# Substitutions in an antibody Fv modelled against a DUF5659 protein

Target, a DUF5659 domain-containing protein from Clostridiaceae: MYGDFDSPVIKNFKNLYDEGYRCILYEVDKRDNLFTVHLKNFQNEDTRMFKCNPDEGAVLQNYIDRLS

Starting Fv: VH: QVQLVQSGAEVKKPGASVKVSCKAFGYTFTYHFIHWVRQAPGQGLEWVGWIYPKNGKTNYAQKFQGRVTMTRDTSISTAYMELSRLRSDDTAVYYCAREKPFSLVLDIWGQGTMVTVSS VL: DIQMTQSPSSVSASVGDRVTIACRASESILGVLNWYQQRPGKAPQLLIYAASNLESGVPSRFSGSGSGTDFTLTINSLQPEDFATYYCQQSYSLTFTFGGGTKLEIK

Folding the sequences together gives this model.
Amino acid sequence: MYGDFDSPVIKNFKNLYDEGYRCILYEVDKRDNLFTVHLKNFQNEDTRMFKCNPDEGAVLQNYIDRLS
Amino acid sequence: QVQLVQSGAEVKKPGASVKVSCKAFGYTFTYHFIHWVRQAPGQGLEWVGWIYPKNGKTNYAQKFQGRVTMTRDTSISTAYMELSRLRSDDTAVYYCAREKPFSLVLDIWGQGTMVTVSS
Amino acid sequence: DIQMTQSPSSVSASVGDRVTIACRASESILGVLNWYQQRPGKAPQLLIYAASNLESGVPSRFSGSGSGTDFTLTINSLQPEDFATYYCQQSYSLTFTFGGGTKLEIK
């Protein structure tokens, strides 16, 4: 169980984190104002990327802050 | 308050094993990776490895493969590091540290456990 | 493993001075570099994460910069409590590695 956050972006992040993925970089693409989130698996070097809008980015940052 | 409290100092002979504990307070133990970092007297920091308490997965520095075992007991919010076949150059302070999710940083550190290996 | 090289290994400075500490990675780590401060007899404490972001509660006289392989920690207007050892650390690869440390001593 990953807590009571139901946002799709949070659920996706939790699943990746449980598999060993960590965010190594995020950046905002100035052309479309989207966050690109770069993830790396710290057991096997696999990398993944996904984009999220600024609202999703804020939700994710708030989630991380609450865990701290 | 958030803190990590480690077991007390250990004195061991070469060839023995040591198991250091790290109890978490003030946060959800299963949400954060726990790292182990050691520091020989007068030396710098050396990463030993991590454990993810939720599922028990581990990753060890190559230097320690085959000699280190990291475990946890989620019922008492405690992580463990066991180092076997001790040598004198394993003498060090051993720290546990909590990983801050998303940031890949060690934001909360235990007080350290001195492990002395001498004949 | 990614080797992290710090320079200088020690520096003597006076209160009020500006000090810069360098950290070089043996291969690109993008910006996935952290800085820790360790006072004598104490556990390390996080100062800076992701090359340039100050951890909560860290004074603004500390700053970090760099990307790729070359990084710096700068301390403006040194205070007595800043005399400590500083470590860089990369979290980019599977095996985290620390720099050798830079001891900052009072002149």
């Amino acid at each position: 169980m990953y807590g009571d956050f139901d946002s799709p972006v949070i659920k996706n992040f939790k699943n990746l984190y449980d598999e060993g993925y960590r965010c190594i970089l995020y950046e905002v693409d100035k052309r479309d104002n989207l966050f690109t989130v770069h993830l790396k698996n710290f057991q096997n070097e696999d990398t993944r990327m996904f984009k999220c809008n600024p609202d999703e980015g804020a939700v994710l940052q708030n989630y991380i802050d609450r865990l701290s | 308050q958030v803190q990590l409290v480690q077991s007390g100092a250990e004195v061991k002979k070469p060839g023995a094993s040591v198991k250091v504990s790290c109890k978490a307070f003030g946060y959800t133990f299963t949400y954060h990776f726990i790292h182990w970092v050691r520091q020989a007297p007068g030396q710098g920091l050396e990463w030993v490895g991590w454990i993810y308490p939720k599922n028990g997965k581990t990753n060890y520095a190559q230097k320690f493969q085959g000699r280190v075992t990291m475990t946890r007991d989620t019922s008492i919010s405690t992580a463990y590091m066991e180092l076997s076949r001790l040598r004198s150059d394993d003498t060090a302070v051993y720290y546990c540290a909590r990983e801050k999710p998303f940031s890949l940083v060690l934001d909360i550190w235990g007080q350290g456990t001195m492990v002395t290996v001498s004949s | 493993d990614i080797q992290m090289t710090q320079s200088p290994s020690s520096v003597s400075a006076s209160v009020g001075d500006r000090v810069t500490i360098a950290c070089r990675a043996s291969e690109s780590i993008l910006g996935v570099l952290n800085w820790y401060q360790q006072r004598p007899g104490k556990a390390p404490q996080l100062l800076i994460y992701a090359a340039s972001n100050l951890e909560s509660g860290v004074p603004s006289r500390f700053s970090g910069s760099g990307s790729g392989t070359d990084f710096t920690l700068t301390i403006n207007s040194l205070q007595p409590e800043d005399f400590a050892t500083y470590y860089c650390q990369q979290s980019y690869s599977l095996t985290f590695t620390f720099g050798g440390g830079t001891k900052l001593e009072i002149k």

The site on the target included helical residues (Phe13, Lys14, Tyr17, Asp18, Glu19, Tyr63, Ile64, Leu67), strand residues (Arg22, Cys23, Ile24, Lys40, Asn41, Glu45) and loop residues (Gly20, Phe42, Gln43, Asn44, Ser68). All structures and outcomes here were predicted by computation, and none was measured in an experiment.

Antibody residues are marked VH or VL and numbered sequentially along each chain. The starting Fv, which could not be placed reliably on the target, served as the first lead.

## 1. Serine in place of VL Leu30

With serine in place of VL Leu30, in CDR-L1, the mutant came out behind the starting Fv in the prediction. A branched hydrophobic side chain became small and polar, but neither design had a dependable pose, so contacts could not explain the result. Leucine stayed.

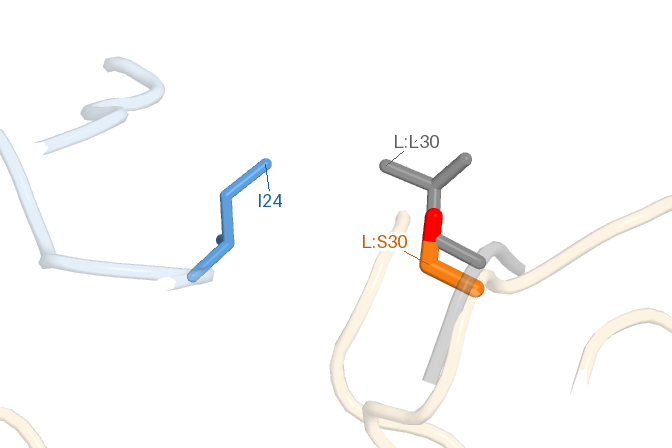
Serine in place of VL Leu30 beside target Ile24, with the old side chain gray, the new one orange and the target blue. Only one of the repeated predictions is pictured each time, with dashes for its possible hydrogen bonds; a bond that most other predictions lack is treated as absent in the text.

## 2. Leucine in place of VH Phe33

Leucine in place of VH Phe33, in CDR-H1, was predicted to be harmful. The position remained hydrophobic but lost its flat aromatic face. Shape may have mattered, though the placement of both designs was too uncertain to tell. The substitution was dropped.

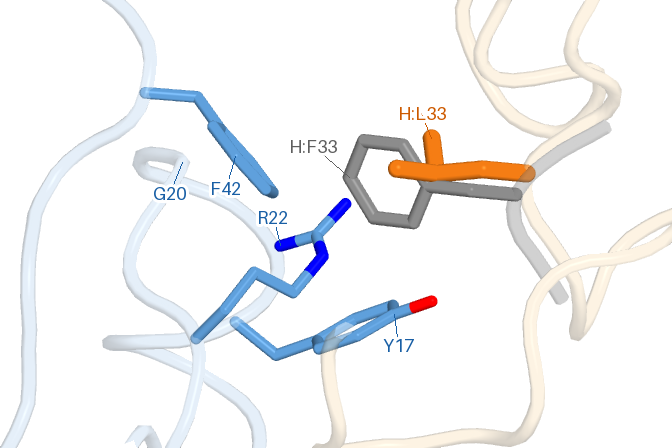
Leucine in place of VH Phe33, with target Tyr17, Gly20, Arg22 and Phe42.

## 3. Tyrosine in place of VH His32

Tyrosine in place of VH His32, also in CDR-H1, put the mutant behind the current lead in the prediction. The larger ring, with its different hydrogen-bonding geometry, left the complex unresolved and offered no contacts to interpret. Histidine was retained.

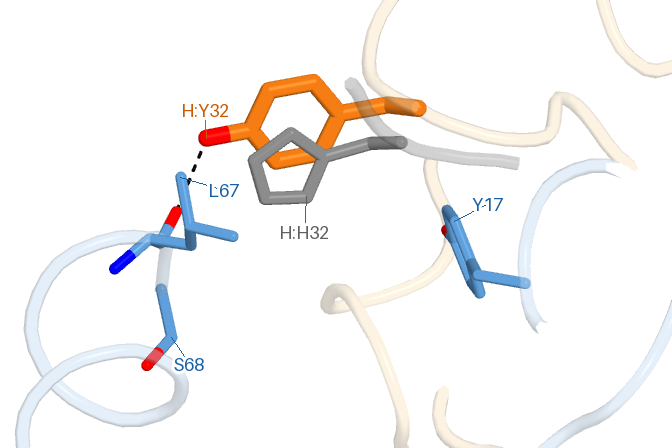
Tyrosine in place of VH His32, with target Tyr17, Leu67 and Ser68.

## 4. Arginine in place of VH Lys100

In CDR-H3, arginine in place of VH Lys100 was predicted to do harm. It kept the positive charge while spreading it over a broader group. No trustworthy binding mode emerged to suggest a cause, and the starting Fv remained the current lead.

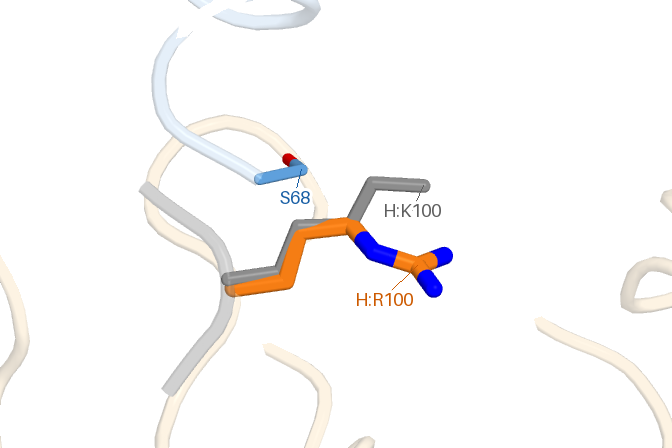
Arginine in place of VH Lys100, with target Ser68.

## 5. Glycine in place of VH Leu104 and serine in place of VL Leu94

A mutant with glycine in place of VH Leu104 (CDR-H3) and serine in place of VL Leu94 (CDR-L3) came out behind in the prediction. Both loops gave up hydrophobic surface, and glycine probably added flexibility. With the pose still undefined and the substitutions made together, neither could be blamed alone. Both were discarded.

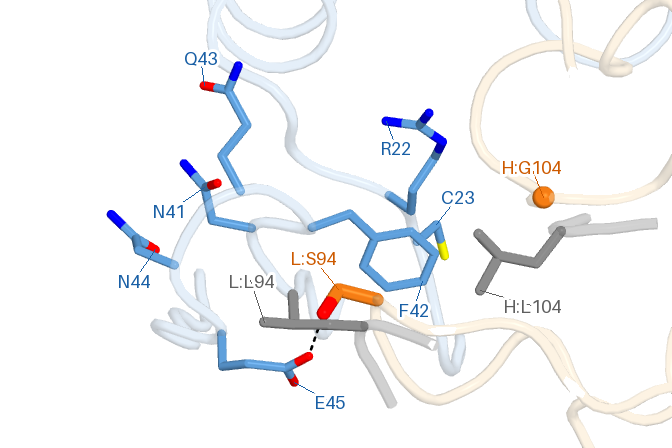
Glycine in place of VH Leu104 and serine in place of VL Leu94, with target Arg22, Cys23 and Asn41 through Glu45.

## 6. Histidine in place of VH Thr58

Histidine in place of VH Thr58, in CDR-H2, came out far ahead in the prediction, and this mutant became the current lead. The Fv now adopted a well-defined pose, in which the backbone of VH His58 hydrogen-bonded to target Gln43.

Threonine has the same backbone atoms, so that bond alone did not explain the gain. Histidine may instead have favored a local conformation suited to this target loop.

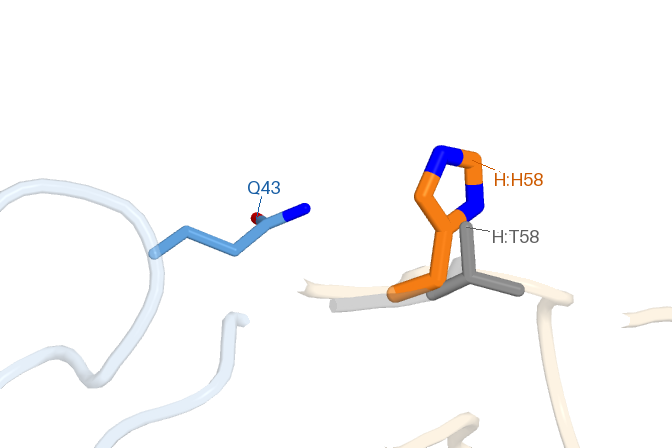
Histidine in place of VH Thr58, with target Gln43.

## 7. Tryptophan in place of VH Asn59

Tryptophan in place of VH Asn59, the next residue in CDR-H2, was predicted to be very harmful. Asparagine had hydrogen-bonded to the backbone of target Phe42, whereas the mutant had no reliable pose. A compact amide can approach a main chain closely, and the bulky indole probably could not reproduce that geometry. Asparagine was kept.

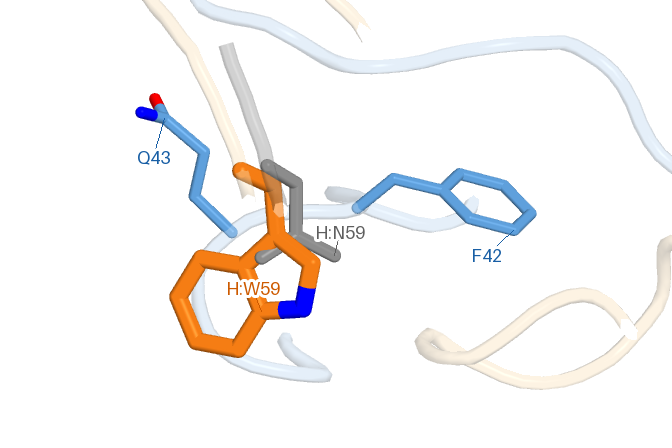
Tryptophan in place of VH Asn59, with target Phe42 and Gln43.

## 8. Alanine in place of VH Phe102

With alanine in place of VH Phe102, in CDR-H3, the design fell far behind in the prediction. The phenyl ring had rested against target Cys23 and Ile64, spanning a strand and a helix. Without it, the Fv could no longer be placed with confidence, presumably because a methyl group was too small to cover this hydrophobic patch. The current lead stood.

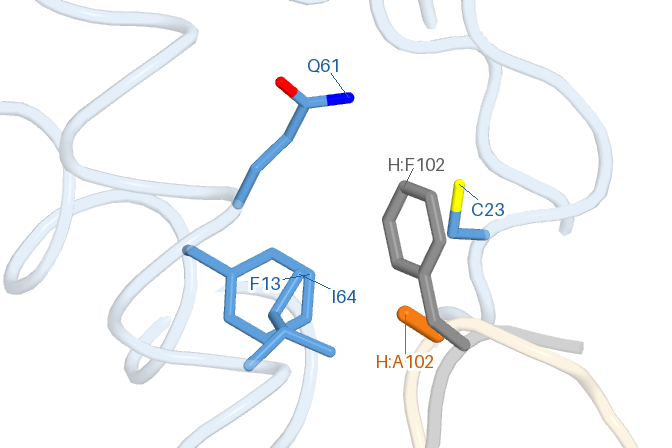
Alanine in place of VH Phe102, with target Phe13, Cys23, Gln61 and Ile64.

## 9. Glutamine in place of VH Phe33

Glutamine in place of VH Phe33 was predicted to be strongly harmful and was not carried forward. In the current lead, this CDR-H1 ring lay against target Tyr17 and Arg22, while the mutant's pose was uncertain. Tyrosine and arginine both have flat groups that pair well with aromatic rings. Since leucine had also fared worse in the starting Fv, hydrophobicity alone seemed insufficient here.

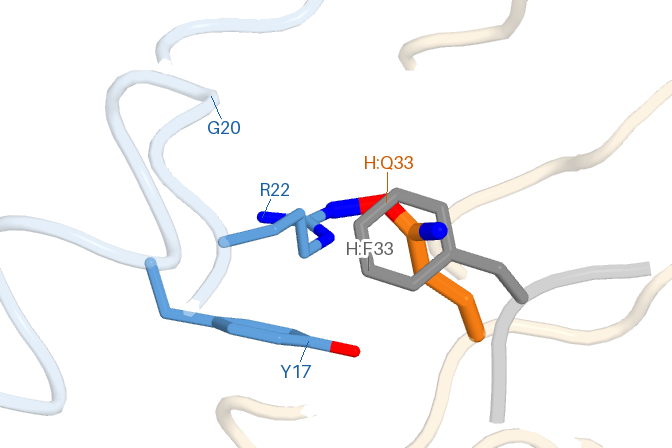
Glutamine in place of VH Phe33, with target Tyr17, Gly20 and Arg22.

## 10. Proline in place of VL Leu94

The prediction put the mutant with proline in place of VL Leu94 far behind. Leucine had nestled along target Phe42, Gln43, Asn44 and Glu45, and no clear binding mode survived its replacement. Proline has less reach, restricts the backbone and lacks an amide hydrogen, any of which might have spoiled the fit of CDR-L3. The substitution was rejected.

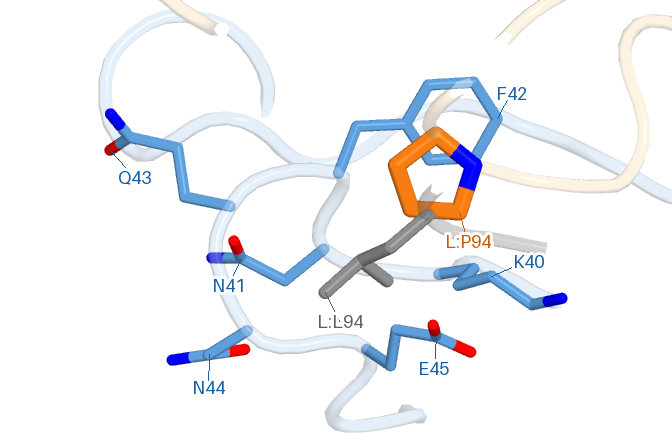
Proline in place of VL Leu94, with target Lys40 through Glu45.

## 11. Proline in place of VH Leu104

Proline in place of VH Leu104 was predicted to be helpful, and it joined VH His58 in the current lead. Leucine had touched target Arg22, Ile24 and Phe42, whereas proline met only Phe42. VH Pro101 also lost its contact with target Tyr17.

In exchange, VH Phe102 formed a backbone-to-backbone hydrogen bond with target Cys23, and the backbone of VL Leu94 bonded to target Glu45. Proline may have held CDR-H3 in a shape whose hydrogen bonding outweighed the lost packing.

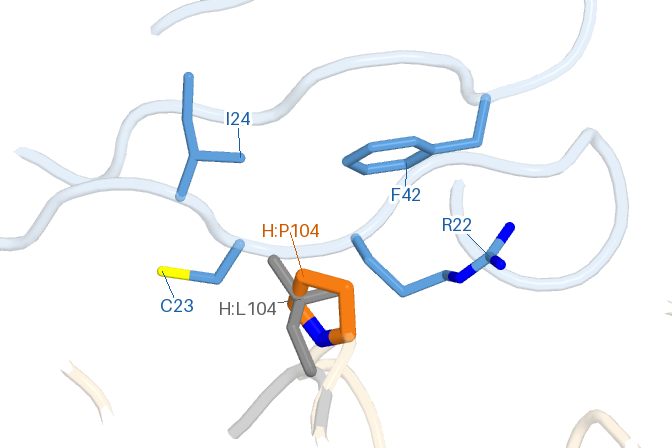
Proline in place of VH Leu104, with target Arg22, Cys23, Ile24 and Phe42.

## 12. Phenylalanine in place of VH His32 and asparagine in place of VH Tyr52

Together, phenylalanine in place of VH His32 (CDR-H1) and asparagine in place of VH Tyr52 (CDR-H2) came out far behind in the prediction. Histidine had hydrogen-bonded to the backbone of target Leu67. Tyrosine had leaned on target Tyr17 and Asp18 and hydrogen-bonded to the latter.

The mutant had no settled pose. Phenylalanine's ring lacks histidine's polar nitrogens, and asparagine was probably too short to stand in for tyrosine, so either could have been responsible. Neither was kept.

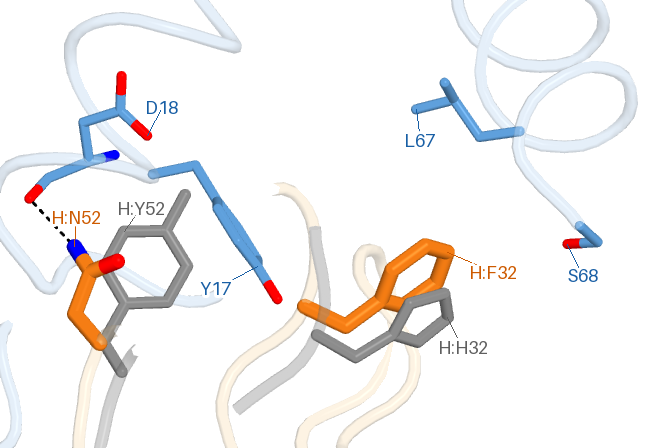
Phenylalanine in place of VH His32 and asparagine in place of VH Tyr52, with target Tyr17, Asp18, Leu67 and Ser68.

## 13. Asparagine in place of VH Tyr31 and threonine in place of VL Leu94

The mutant with asparagine in place of VH Tyr31 (CDR-H1) and threonine in place of VL Leu94 (CDR-L3) came out ahead in the prediction and became the current lead. Like tyrosine, VH Asn31 touched target Leu67 and bonded through its own backbone to target Tyr17. It also added a hydrogen bond to the backbone of Leu67.

VL Thr94 gave up packing against target Gln43 and Asn44 but still met Phe42 and Glu45. It retained the backbone bond to Glu45 and gained a side-chain hydrogen bond to it, a natural pairing of hydroxyl and carboxylate. Both new bonds plausibly helped, but their contributions could not be separated.

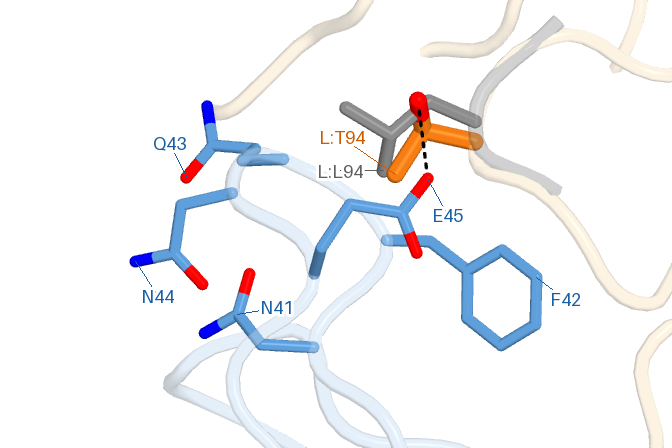
Threonine in place of VL Leu94, with target Asn41 through Glu45.

## 14. Glycine in place of VH Pro104

Glycine in place of VH Pro104 was predicted to be very harmful, so proline stayed. Its ring had sat against target Phe42, and the mutant lacked a credible pose. Leucine and proline both supplied nonpolar surface and restricted the backbone more than glycine, suggesting that this position needed packing, restraint or both.

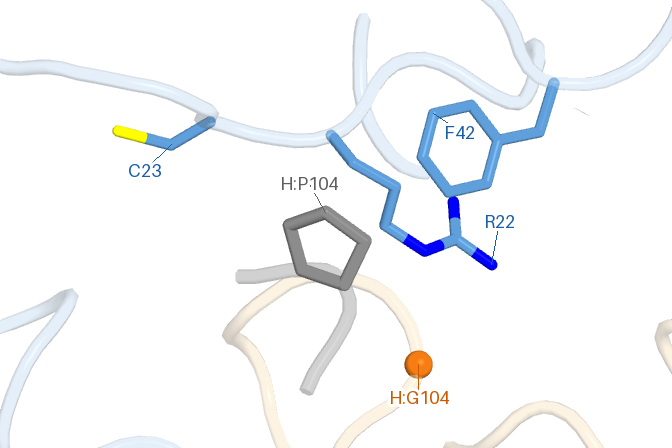
Glycine in place of VH Pro104, with target Arg22, Cys23 and Phe42.

## 15. Tryptophan in place of VH Phe33 and lysine in place of VH Phe102

Tryptophan in place of VH Phe33, combined with lysine in place of VH Phe102, left the mutant far behind in the prediction. Tryptophan preserved the CDR-H1 contacts with target Tyr17, Gly20 and Arg22. In CDR-H3, lysine still touched target Ile64 but lost the packing against Phe13 and Tyr17 and the backbone bond with Cys23.

Instead, lysine lay against target Tyr26, bonded to it through its own backbone and formed a salt bridge with target Asp65. A close approach between the positive charges of VH Lys54 and target Lys14 also disappeared. These apparent benefits probably could not repay the loss of the CDR-H3 aromatic ring, although a cost from tryptophan was not excluded. Both substitutions were dropped.

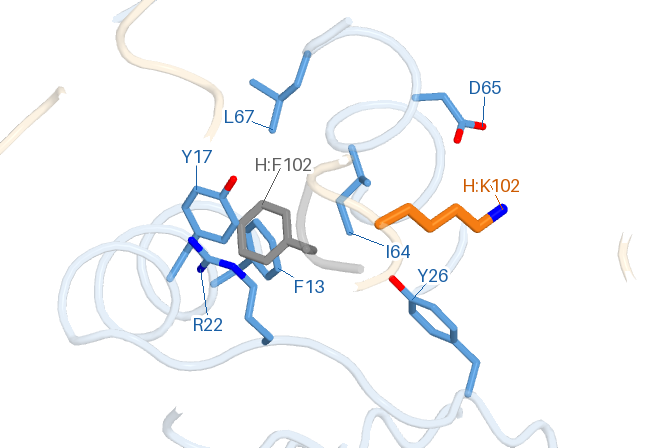
Lysine in place of VH Phe102, with target Phe13, Tyr17, Tyr26, Ile64 and Asp65.

## The best design and what the target favored

The best design overall was mutant 13: VH: QVQLVQSGAEVKKPGASVKVSCKAFGYTFTNHFIHWVRQAPGQGLEWVGWIYPKNGKHNYAQKFQGRVTMTRDTSISTAYMELSRLRSDDTAVYYCAREKPFSPVLDIWGQGTMVTVSS VL: DIQMTQSPSSVSASVGDRVTIACRASESILGVLNWYQQRPGKAPQLLIYAASNLESGVPSRFSGSGSGTDFTLTINSLQPEDFATYYCQQSYSTTFTFGGGTKLEIK

It carried VH Asn31, His58 and Pro104 together with VL Thr94. It came out far ahead of the starting Fv in the prediction, with a confidently modelled interface.

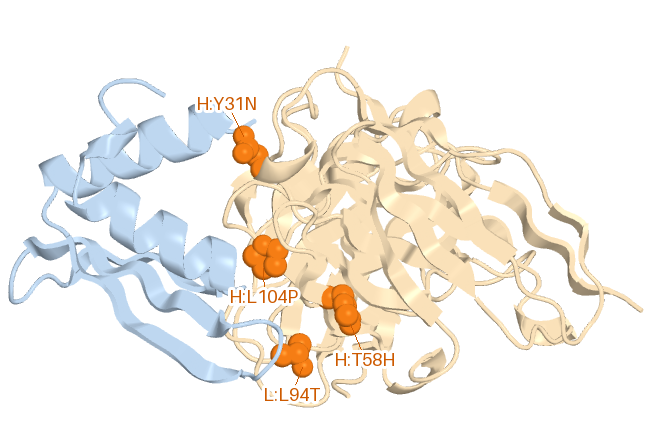
The final complex, with the target pale blue, the Fv pale orange and side chains that differ from the start as orange spheres.

The predictions favored an aromatic core, with VH Phe102 against target Phe13, Tyr17 and Ile64, and VH Phe33 against target Tyr17, Gly20 and Arg22. Beside target Phe42, proline was the best residue tried at VH position 104. VH Trp50 and VL Phe96 also met Phe42, VL Val32 and Tyr92 covered target Ile24, and salt bridges joined VH Glu99 to target Arg22 and VH Lys54 to target Asp18. None of those supporting positions was varied.

Around that core, the predictions favored histidine at VH position 58, which brought the largest gain, and hydrogen-bonding side chains at the rim. VH Asn31, His32 and Asn59 reached the target's backbone, while the hydroxyls of VH Tyr52 and VL Thr94 met target Asp18 and Glu45, respectively. The evidence for VH Asn31, VH Tyr52 and VL Thr94 came only from paired substitutions.

The predictions disfavored removing the aromatic rings at VH positions 33 and 102, and placing tryptophan at VH 59, glycine at VH 104 or proline at VL 94. Added polar contacts accompanied a better prediction when the aromatic core stayed intact.